Q: The target is the HPr-rel-A system PqqD family peptide chaperone from Hydrogenophaga.

Target sequence: MTLAPGDPFAWVCRRTQALYLRRWPDGGVVYDAADGSLSAISPVAAELIERLLDGRPADAESLARHLLQAPPEAEDVEGVRQHLAQFEHMGFIERVSA

Starting minibinder: SKEIEKMIEELLEEDKPVEEVAEEIVQYLDERGLTSKQFWAQIAEIVKIAKEIIKKTKDPKKKKEYIRKMNELMRLILSLVQ

Predicted starting complex, target first:
């Protein structure tokens, strides 16, 4: 994975009506109505997807801050970027440039 | 498992209302006291059964209808499940 330092990417879910999320304490599932795929996800992934399912753009730093309820460290932001890359690969979200 | 297969067949092949099938599946799963892992396995089985029926369906109009029903079933189950 290649990172662009200082690159202000934001991420948005434009498919909020096609992704069915269910959470429980130790994880969750996402069903994708476009292809019938079913994904088991971690609690962190579930929180991120749930936040993105409101359809509002968010960058990795703001999402990490949301997860921690505190200023994130670079490691925390990088962990969120790894989740976002996976979500993009799965077709759940897309990158938007500021 | 056998009960789930019958419920999916009733949904797709016998036109039982999606809402009724969703409620029956949720009740069936709730009554069994499943762990999260077991619950995931049951949800995966539901999708697998529905996909197998859809794959075997040759009529394009029926296939589209079954896909729509499967999607609506999954939406309801995942919204109702604790």
């Amino acid at each position: 994975m290649t990172l662009a330092p200082g690159d202000p990417f934001a991420w948005v879910c434009r498919r909020t009506q096609a992704l069915y999320l269910r959470r429980w304490p130790d994880g969750g599932v996402v069903y994708d109505a476009a292809d019938g795929s079913l994904s088991a996800i971690s609690p962190v992934a579930a929180e991120l997807i749930e936040r993105l399912l409101d359809g509002r753009p968010a960058d990795a730093e703001s999402l990490a801050r949301h997860l921690l309820q505190a200023p994130p460290e670079a490691e925390d932001v990088e962990g969120v970027r790894q989740h976002l890359a996976q979500f993009e690969h799965m077709g759940f979200i897309e990158r938007v440039s500021a | 498992s056998k009960e789930i297969e019958k419920m999916i067949e009733e949904l797709l092949e016998e036109d039982k209302p999606v809402e009724e099938v969703a409620e029956e599946i949720v009740q069936y799963l709730d009554e069994r006291g499943l762990t999260s892992k077991q619950f995931w396995a049951q949800i995966a089985e539901i999708v697998k059964i529905a996909k197998e029926i859809i794959k075997k369906t040759k009529d394009p109009k029926k296939k589209k209808e079954y896909i729509r029903k499967m999607n609506e079933l999954m939406r309801l189950i995942l919204s109702l499940v604790q």

A: All structures and binding effects discussed here are computed predictions, not measurements.

Q: In the binder, W40 lies against target V29, L38, S39 and A40, while S79 and L80 make no lasting contact. Does the W40R/S79E/L80E variant lose affinity?

A: No, it gains greatly in predicted affinity and becomes the incumbent, the design to build on and beat. R40 rests on target W24 and V29 and forms a salt bridge with D26. Binder E79 only grazes target R22 and E80 stays free, so the charge pair is the likeliest cause, though it is not isolated.

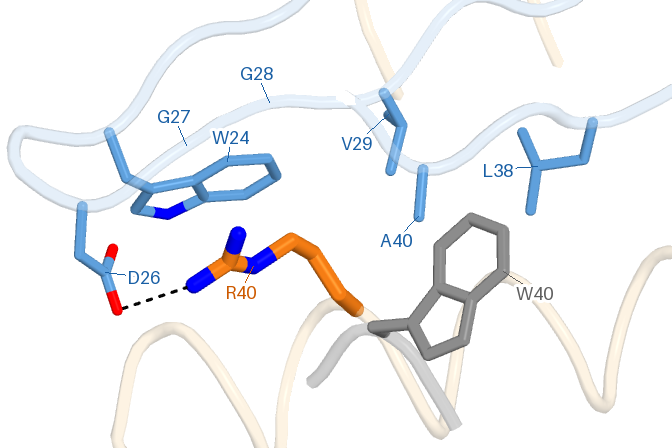
W40R near target W24, D26 and V29, with the old side chain gray, the new one orange and target residues blue. Throughout, dashed lines are the polar contacts of just the one model drawn; the discussion ignores those that don't recur across predictions.

Q: Binder S36 touches target W24 and hydrogen-bonds to D26; binder F39 meets target R22 and W24. Gain, loss or no change from S36N/F39L?

A: A predicted gain, making this the incumbent. N36 keeps serine's contacts, and L39 keeps only W24. Binder I43 now reaches W24 too, and R40 reaches target G28, perhaps because the helix settles closer.

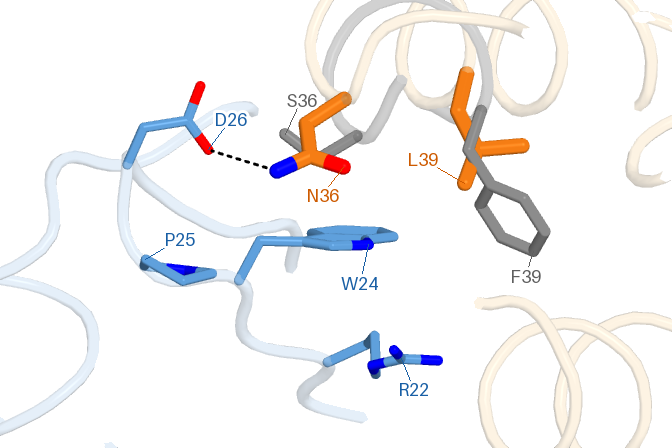
S36N/F39L near target R22, W24 and D26.

Q: Binder R40 pairs with target D26, R75 leans on target Y20, and Q82 makes backbone hydrogen bonds with target R22 and W24. Does R40V/R75L/Q82D reduce affinity?

A: Yes, modelled affinity seems to decrease. V40 still touches target W24 and V29, and L75 keeps Y20, but the salt bridge and the terminal backbone bonds disappear. Either loss could be responsible.

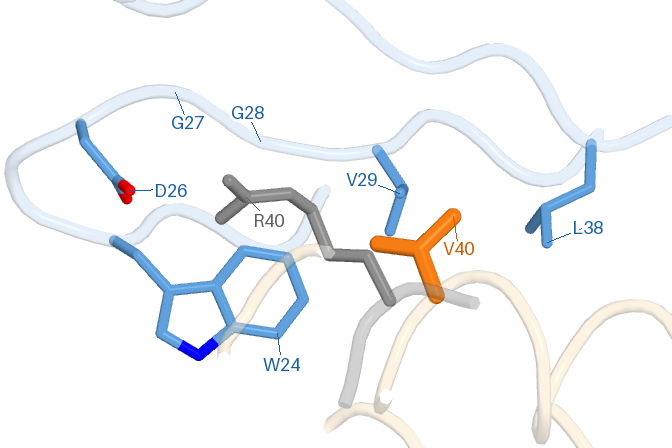
R40V near target W24, D26 and V29.

Q: Binder N36 hydrogen-bonds to target D26, N71 to target Y31 and the A33 backbone, and R75 touches target Y20. What is the expected outcome of N36Y/N71Y/R75I?

A: Probably diminished binding. Y36 covers target W24, P25 and D26, and I75 keeps Y20. Y71 touches asparagine's partners without its hydrogen bonds, a plausible source of the cost.

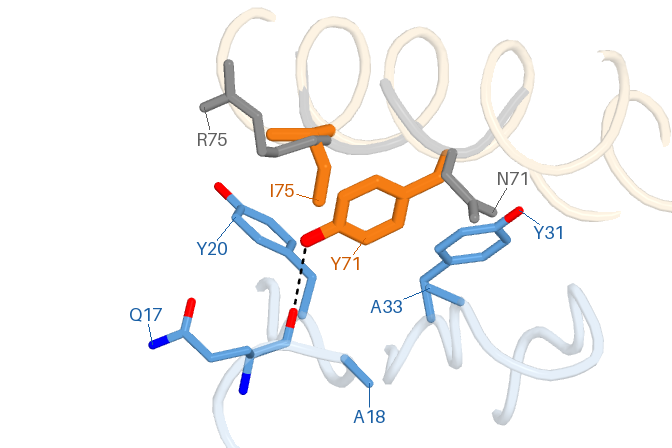
N71Y/R75I near target Y20, Y31 and A33.

Q: Binder V18 has no stable target contact, N36 meets target W24 and D26, and M74 rests on target Y31. What is the expected affinity change for V18A/N36S/M74I?

A: None to speak of, so the incumbent stays. A18 remains uninvolved, S36 still bonds to D26, and I74 supplies similar hydrophobic contact with Y31.

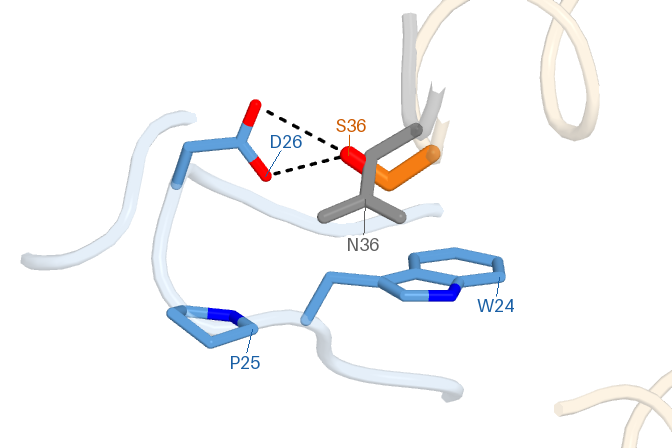
N36S near target W24, P25 and D26.

Q: Consider R40D/K51R, where binder R40 bridges to target D26 and K51 touches target G36. Does it raise, lower or preserve binding?

A: It lowers predicted binding sharply. R51 adds hydrogen bonds to the target backbone at D35 and G36, but D40 hardly reaches the target. Replacing a positive charge with a negative one near D26 probably outweighs those bonds.

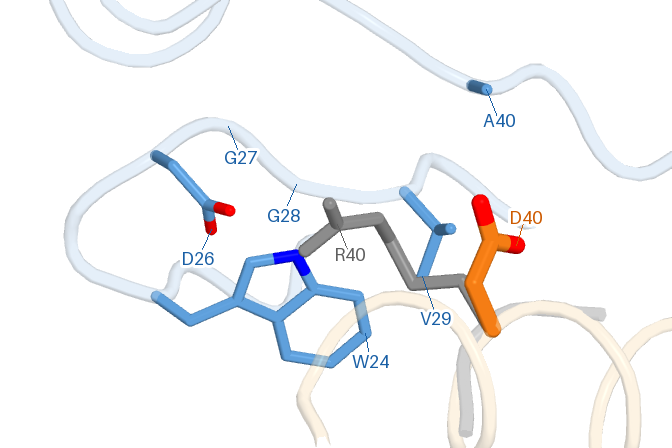
R40D near target W24, D26 and V29.

Q: Binder M70 touches target Y31, N71 bonds to target Y31 and A33, and V81 has a backbone bond with target R22. Does the M70Y/N71I/V81Y variant lose affinity?

A: Yes, much of the predicted affinity is lost. No reliable bound arrangement emerges, so contacts cannot explain it, although isoleucine lacks asparagine's hydrogen-bonding amide.

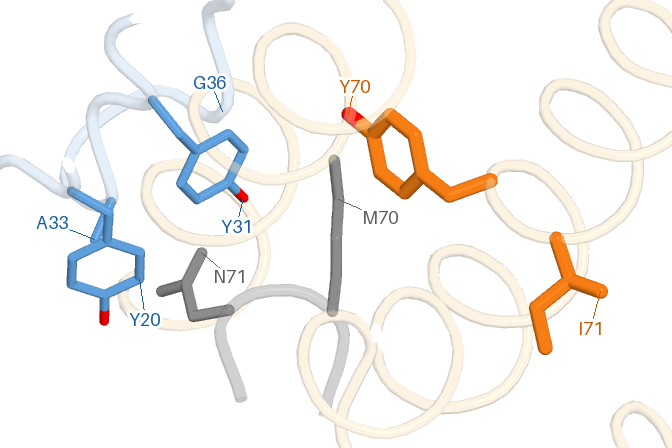
N71I/M70Y laid onto the incumbent's pose, near target Y31 and A33.

Q: Binder N71 bonds to target Y31 and A33, L78 nestles among target Y20, R22 and V29, and E80 grazes R22. Gain, loss or no change from N71V/L78H/E80W?

A: A large predicted loss, with the binder's placement uncertain. Removing the amide at 71 and putting a polar ring in leucine's place could both hurt.

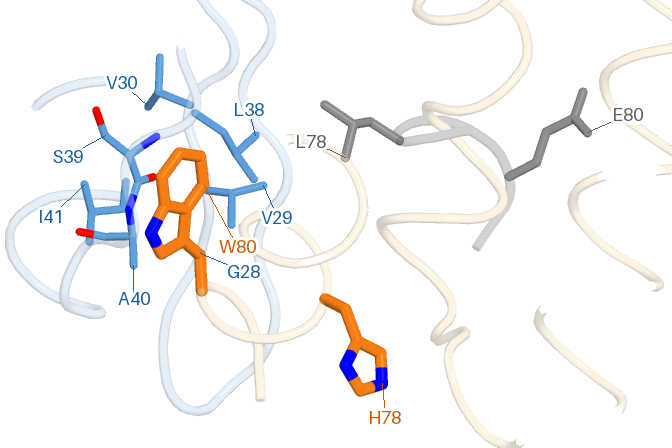
L78H/E80W laid onto the incumbent's pose, with target V29, L38 and A40.

Q: Binder L39 rests on target W24, and L78 on target Y20, R22 and V29. Does L39H/L78F reduce affinity?

A: Yes, computed affinity seems to decrease. H39 keeps W24, and F78 extends its reach to target L21 and Y31, but binder positions 78 and 81 lose their backbone bonds with R22. The larger ring may wedge the helix end away.

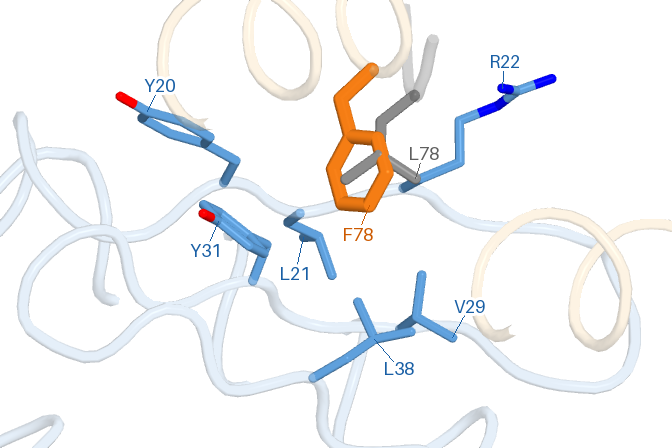
L78F near target Y20, R22, V29 and Y31.

Q: Binder N36 and R40 both engage target W24 and D26, while V47 touches target Y31 and L38. What is the expected outcome of N36L/R40N/V47F?

A: Probably greatly diminished binding. Neither L36 nor N40 bonds to D26, and F47 sits against target Y31 and G36, leaving L38. Depriving D26 of its polar partners is a likely cause, though the bulk at 47 may contribute.

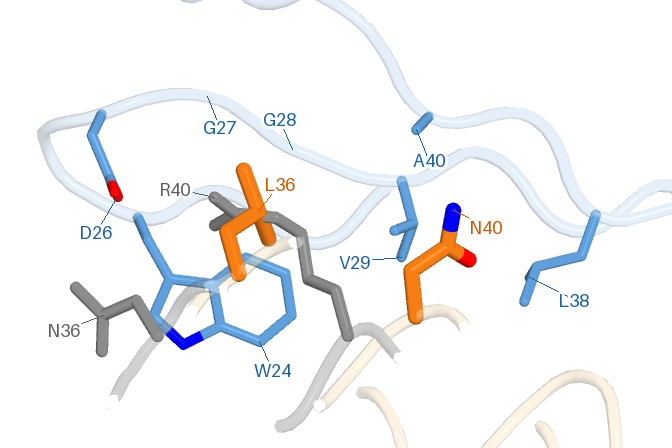
R40N/N36L near target W24, D26 and V29.

Q: Binder N36 bonds to target D26 and, like L39, touches target W24. What is the expected affinity change for N36F/L39I?

A: Essentially none. F36 spreads over target W24, P25 and D26, while I39 only brushes W24. The hydrogen bond from 36 appears dispensable, at least with R40 present.

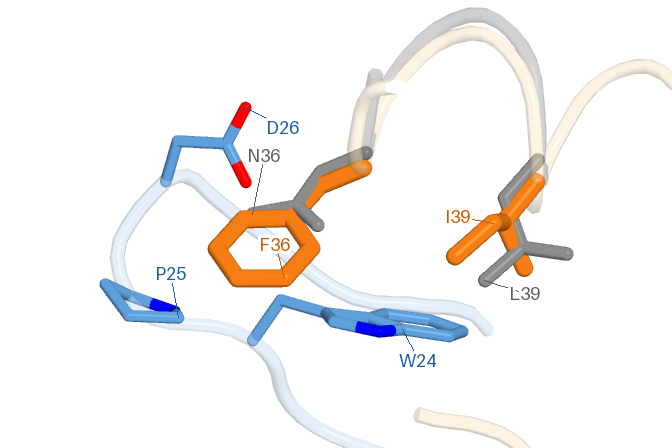
N36F/L39I near target W24, P25 and D26.

Q: Consider R75V/E79D, where binder R75 leans on target Y20 and E79 skims target R22. Does it raise, lower or preserve binding?

A: It preserves predicted binding, and both contacts persist. Position 75 seems to offer Y20 a surface to rest against, with no need for charge.

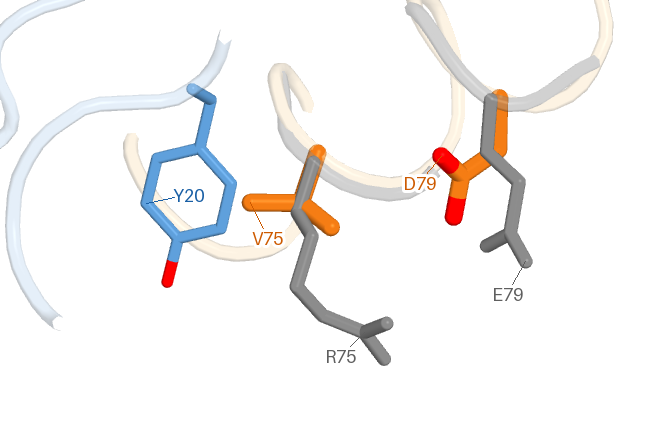
R75V/E79D with target Y20.

Q: Binder N36 bonds to target D26, and M74 touches target Y31. Does the N36S/M74I variant lose affinity with V18 retained?

A: No, predicted affinity is preserved. S36 and I74 keep those interactions, and the similar earlier result suggests that V18A matters little.

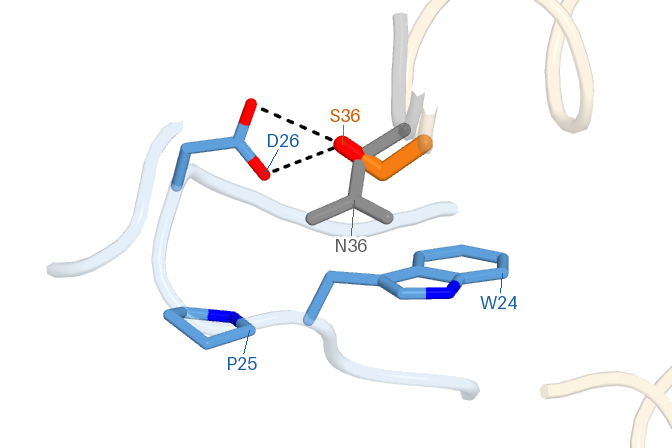
N36S beside target W24, P25 and D26.

Q: Binder A44 scarcely reaches target L38, and R75 meets target Y20. Gain, loss or no change from A44R/R75H?

A: No predicted change. R44 hydrogen-bonds to the L38 backbone and H75 keeps Y20, while binder L78 loses it. The new bond may merely replace one with water.

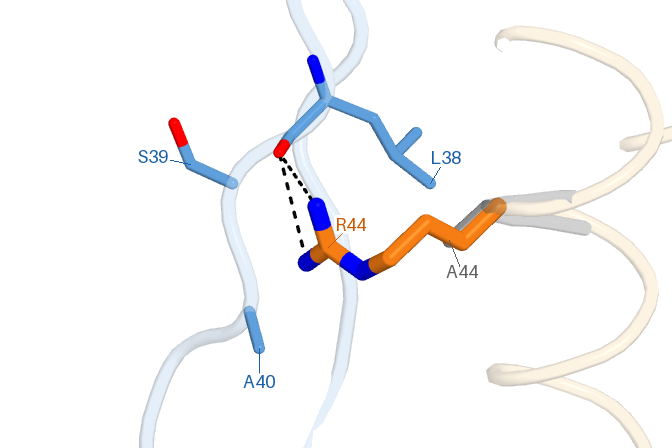
A44R near target L38, S39 and A40.

Q: Binder L39 touches target W24, I43 spans target W24 and L38, and N71 bonds to target Y31 and A33. Does L39T/I43Y/N71D reduce affinity?

A: Yes, modelled affinity seems to decrease. T39 keeps W24, and D71 bonds to Y31 but not the A33 backbone, perhaps for lack of a side-chain donor. Y43 leaves L38 and bonds to target R22, which loses its backbone bonds with binder L78 and V81. Either disturbance could matter.

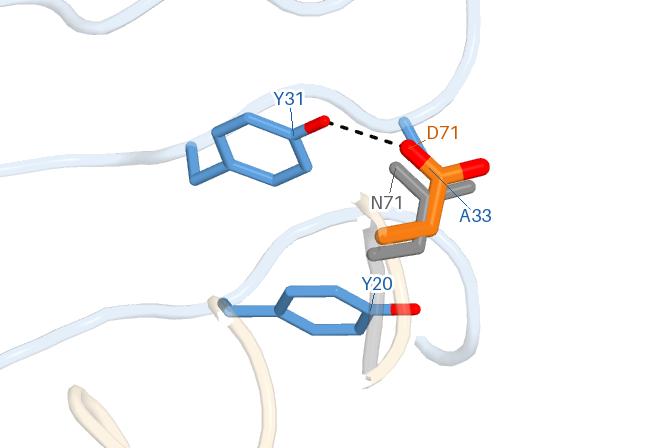
N71D near target Y20, Y31 and A33.

Q: Binder N36 and L39 lie against target W24, and M70 against target Y31. What is the expected outcome of N36Y/L39V/M70A?

A: Probably unchanged binding. Y36 covers target W24, P25 and D26, V39 keeps W24, and A70 nearly lets go of Y31. With Y36 tolerated here and position 75 permissive, N71Y becomes the main suspect in N36Y/N71Y/R75I.

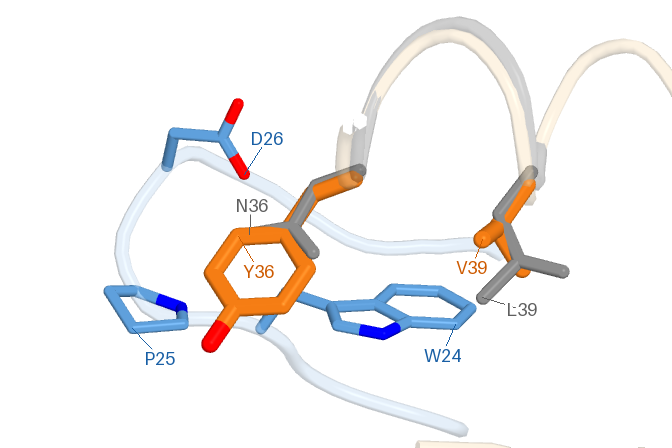
N36Y/L39V near target W24, P25 and D26.

Q: Binder I53 makes no lasting target contact, and M74 rests on target Y31. What is the expected affinity change for I53Y/M74I?

A: None to speak of. Y53 stays out of the interface, and I74 again meets Y31, apparently an adequate stand-in for methionine.

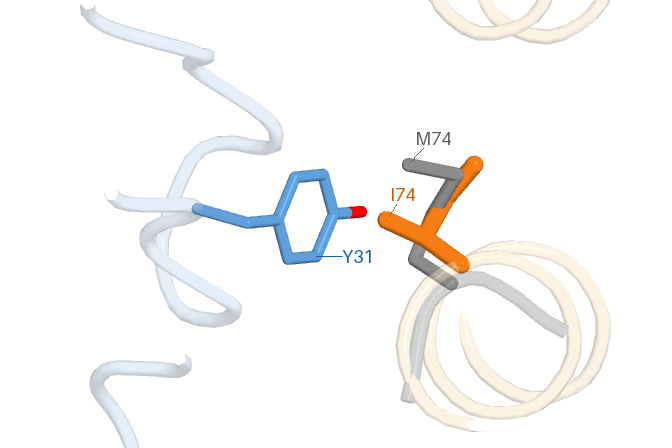
M74I with target Y31.

Q: Consider L39Q/M74F, where binder L39 touches target W24 and M74 touches target Y31. Does it raise, lower or preserve binding?

A: It lowers predicted binding steeply, leaving no trustworthy complex to inspect. A rigid phenylalanine might crowd Y31, or polar glutamine might suit W24 poorly.

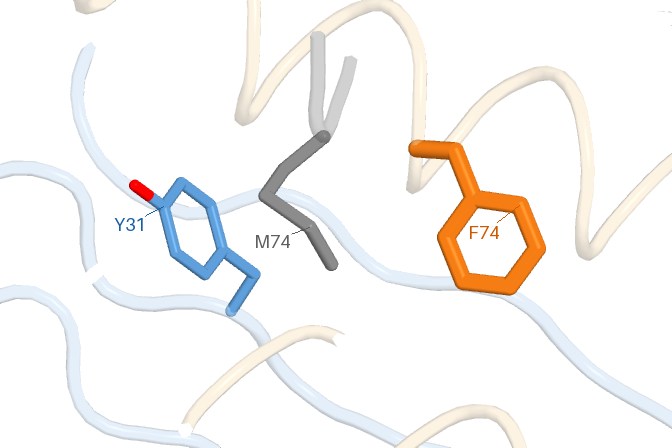
M74F with target Y31.

Q: Binder I43 spans target W24 and L38, and N71 bonds to target Y31 and A33. Does the I43L/N71H variant lose affinity?

A: Yes, predicted affinity is lost. H71 retains the hydrogen bonds, but L43 only skims its partners, and binder V47 and L78 lose target L38 and V29 respectively. Looser packing, from either substitution, may be the reason.

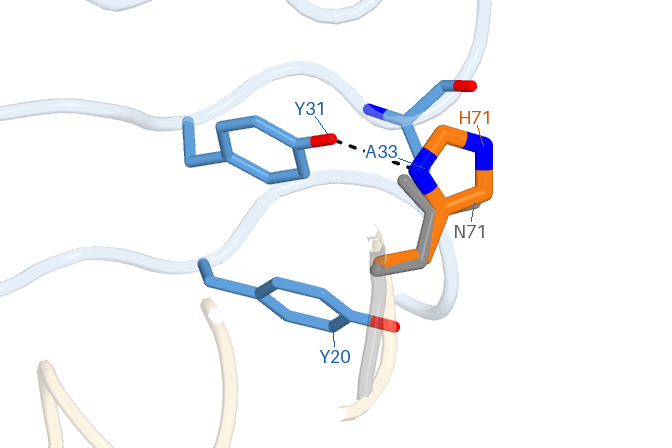
N71H near target Y20, Y31 and A33.

Q: Which design ranks highest overall?

A: The incumbent carrying W40R/S79E/L80E and S36N/F39L. It is predicted to bind far better than the start, with a confidently modelled interface.

Its sequence: SKEIEKMIEELLEEDKPVEEVAEEIVQYLDERGLTNKQLRAQIAEIVKIAKEIIKKTKDPKKKKEYIRKMNELMRLILEEVQ

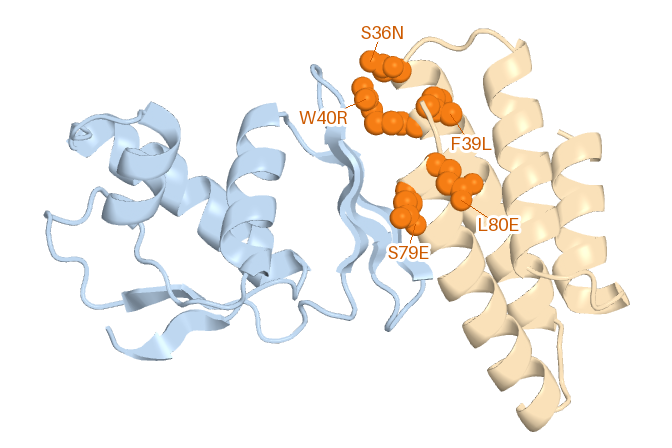
The final complex, with the target pale blue, the binder pale orange and side chains that differ from the start as orange spheres.

Q: What does this target want from a binder?

A: The predictions favor two helices lying across the target's strands, though substitutions come in groups, so individual roles are inferred. On binder helix 3, they favor arginine at 40 to pair with target D26, and aliphatic L39, I43 and V47 along target W24, L38 and Y31.

On helix 4, they favor asparagine at 71 to hydrogen-bond with target Y31 and A33, methionine or isoleucine at 74, and leucine at 78, with the binder's tail close enough for backbone bonds to target R22 and W24. Binder positions 36 and 75 accept varied side chains.

The predictions argue against removing or reversing the charge at 40, replacing N71, or putting rings at 43, 47, 74 or 78. Added contacts elsewhere do not appear to compensate for disturbing this core.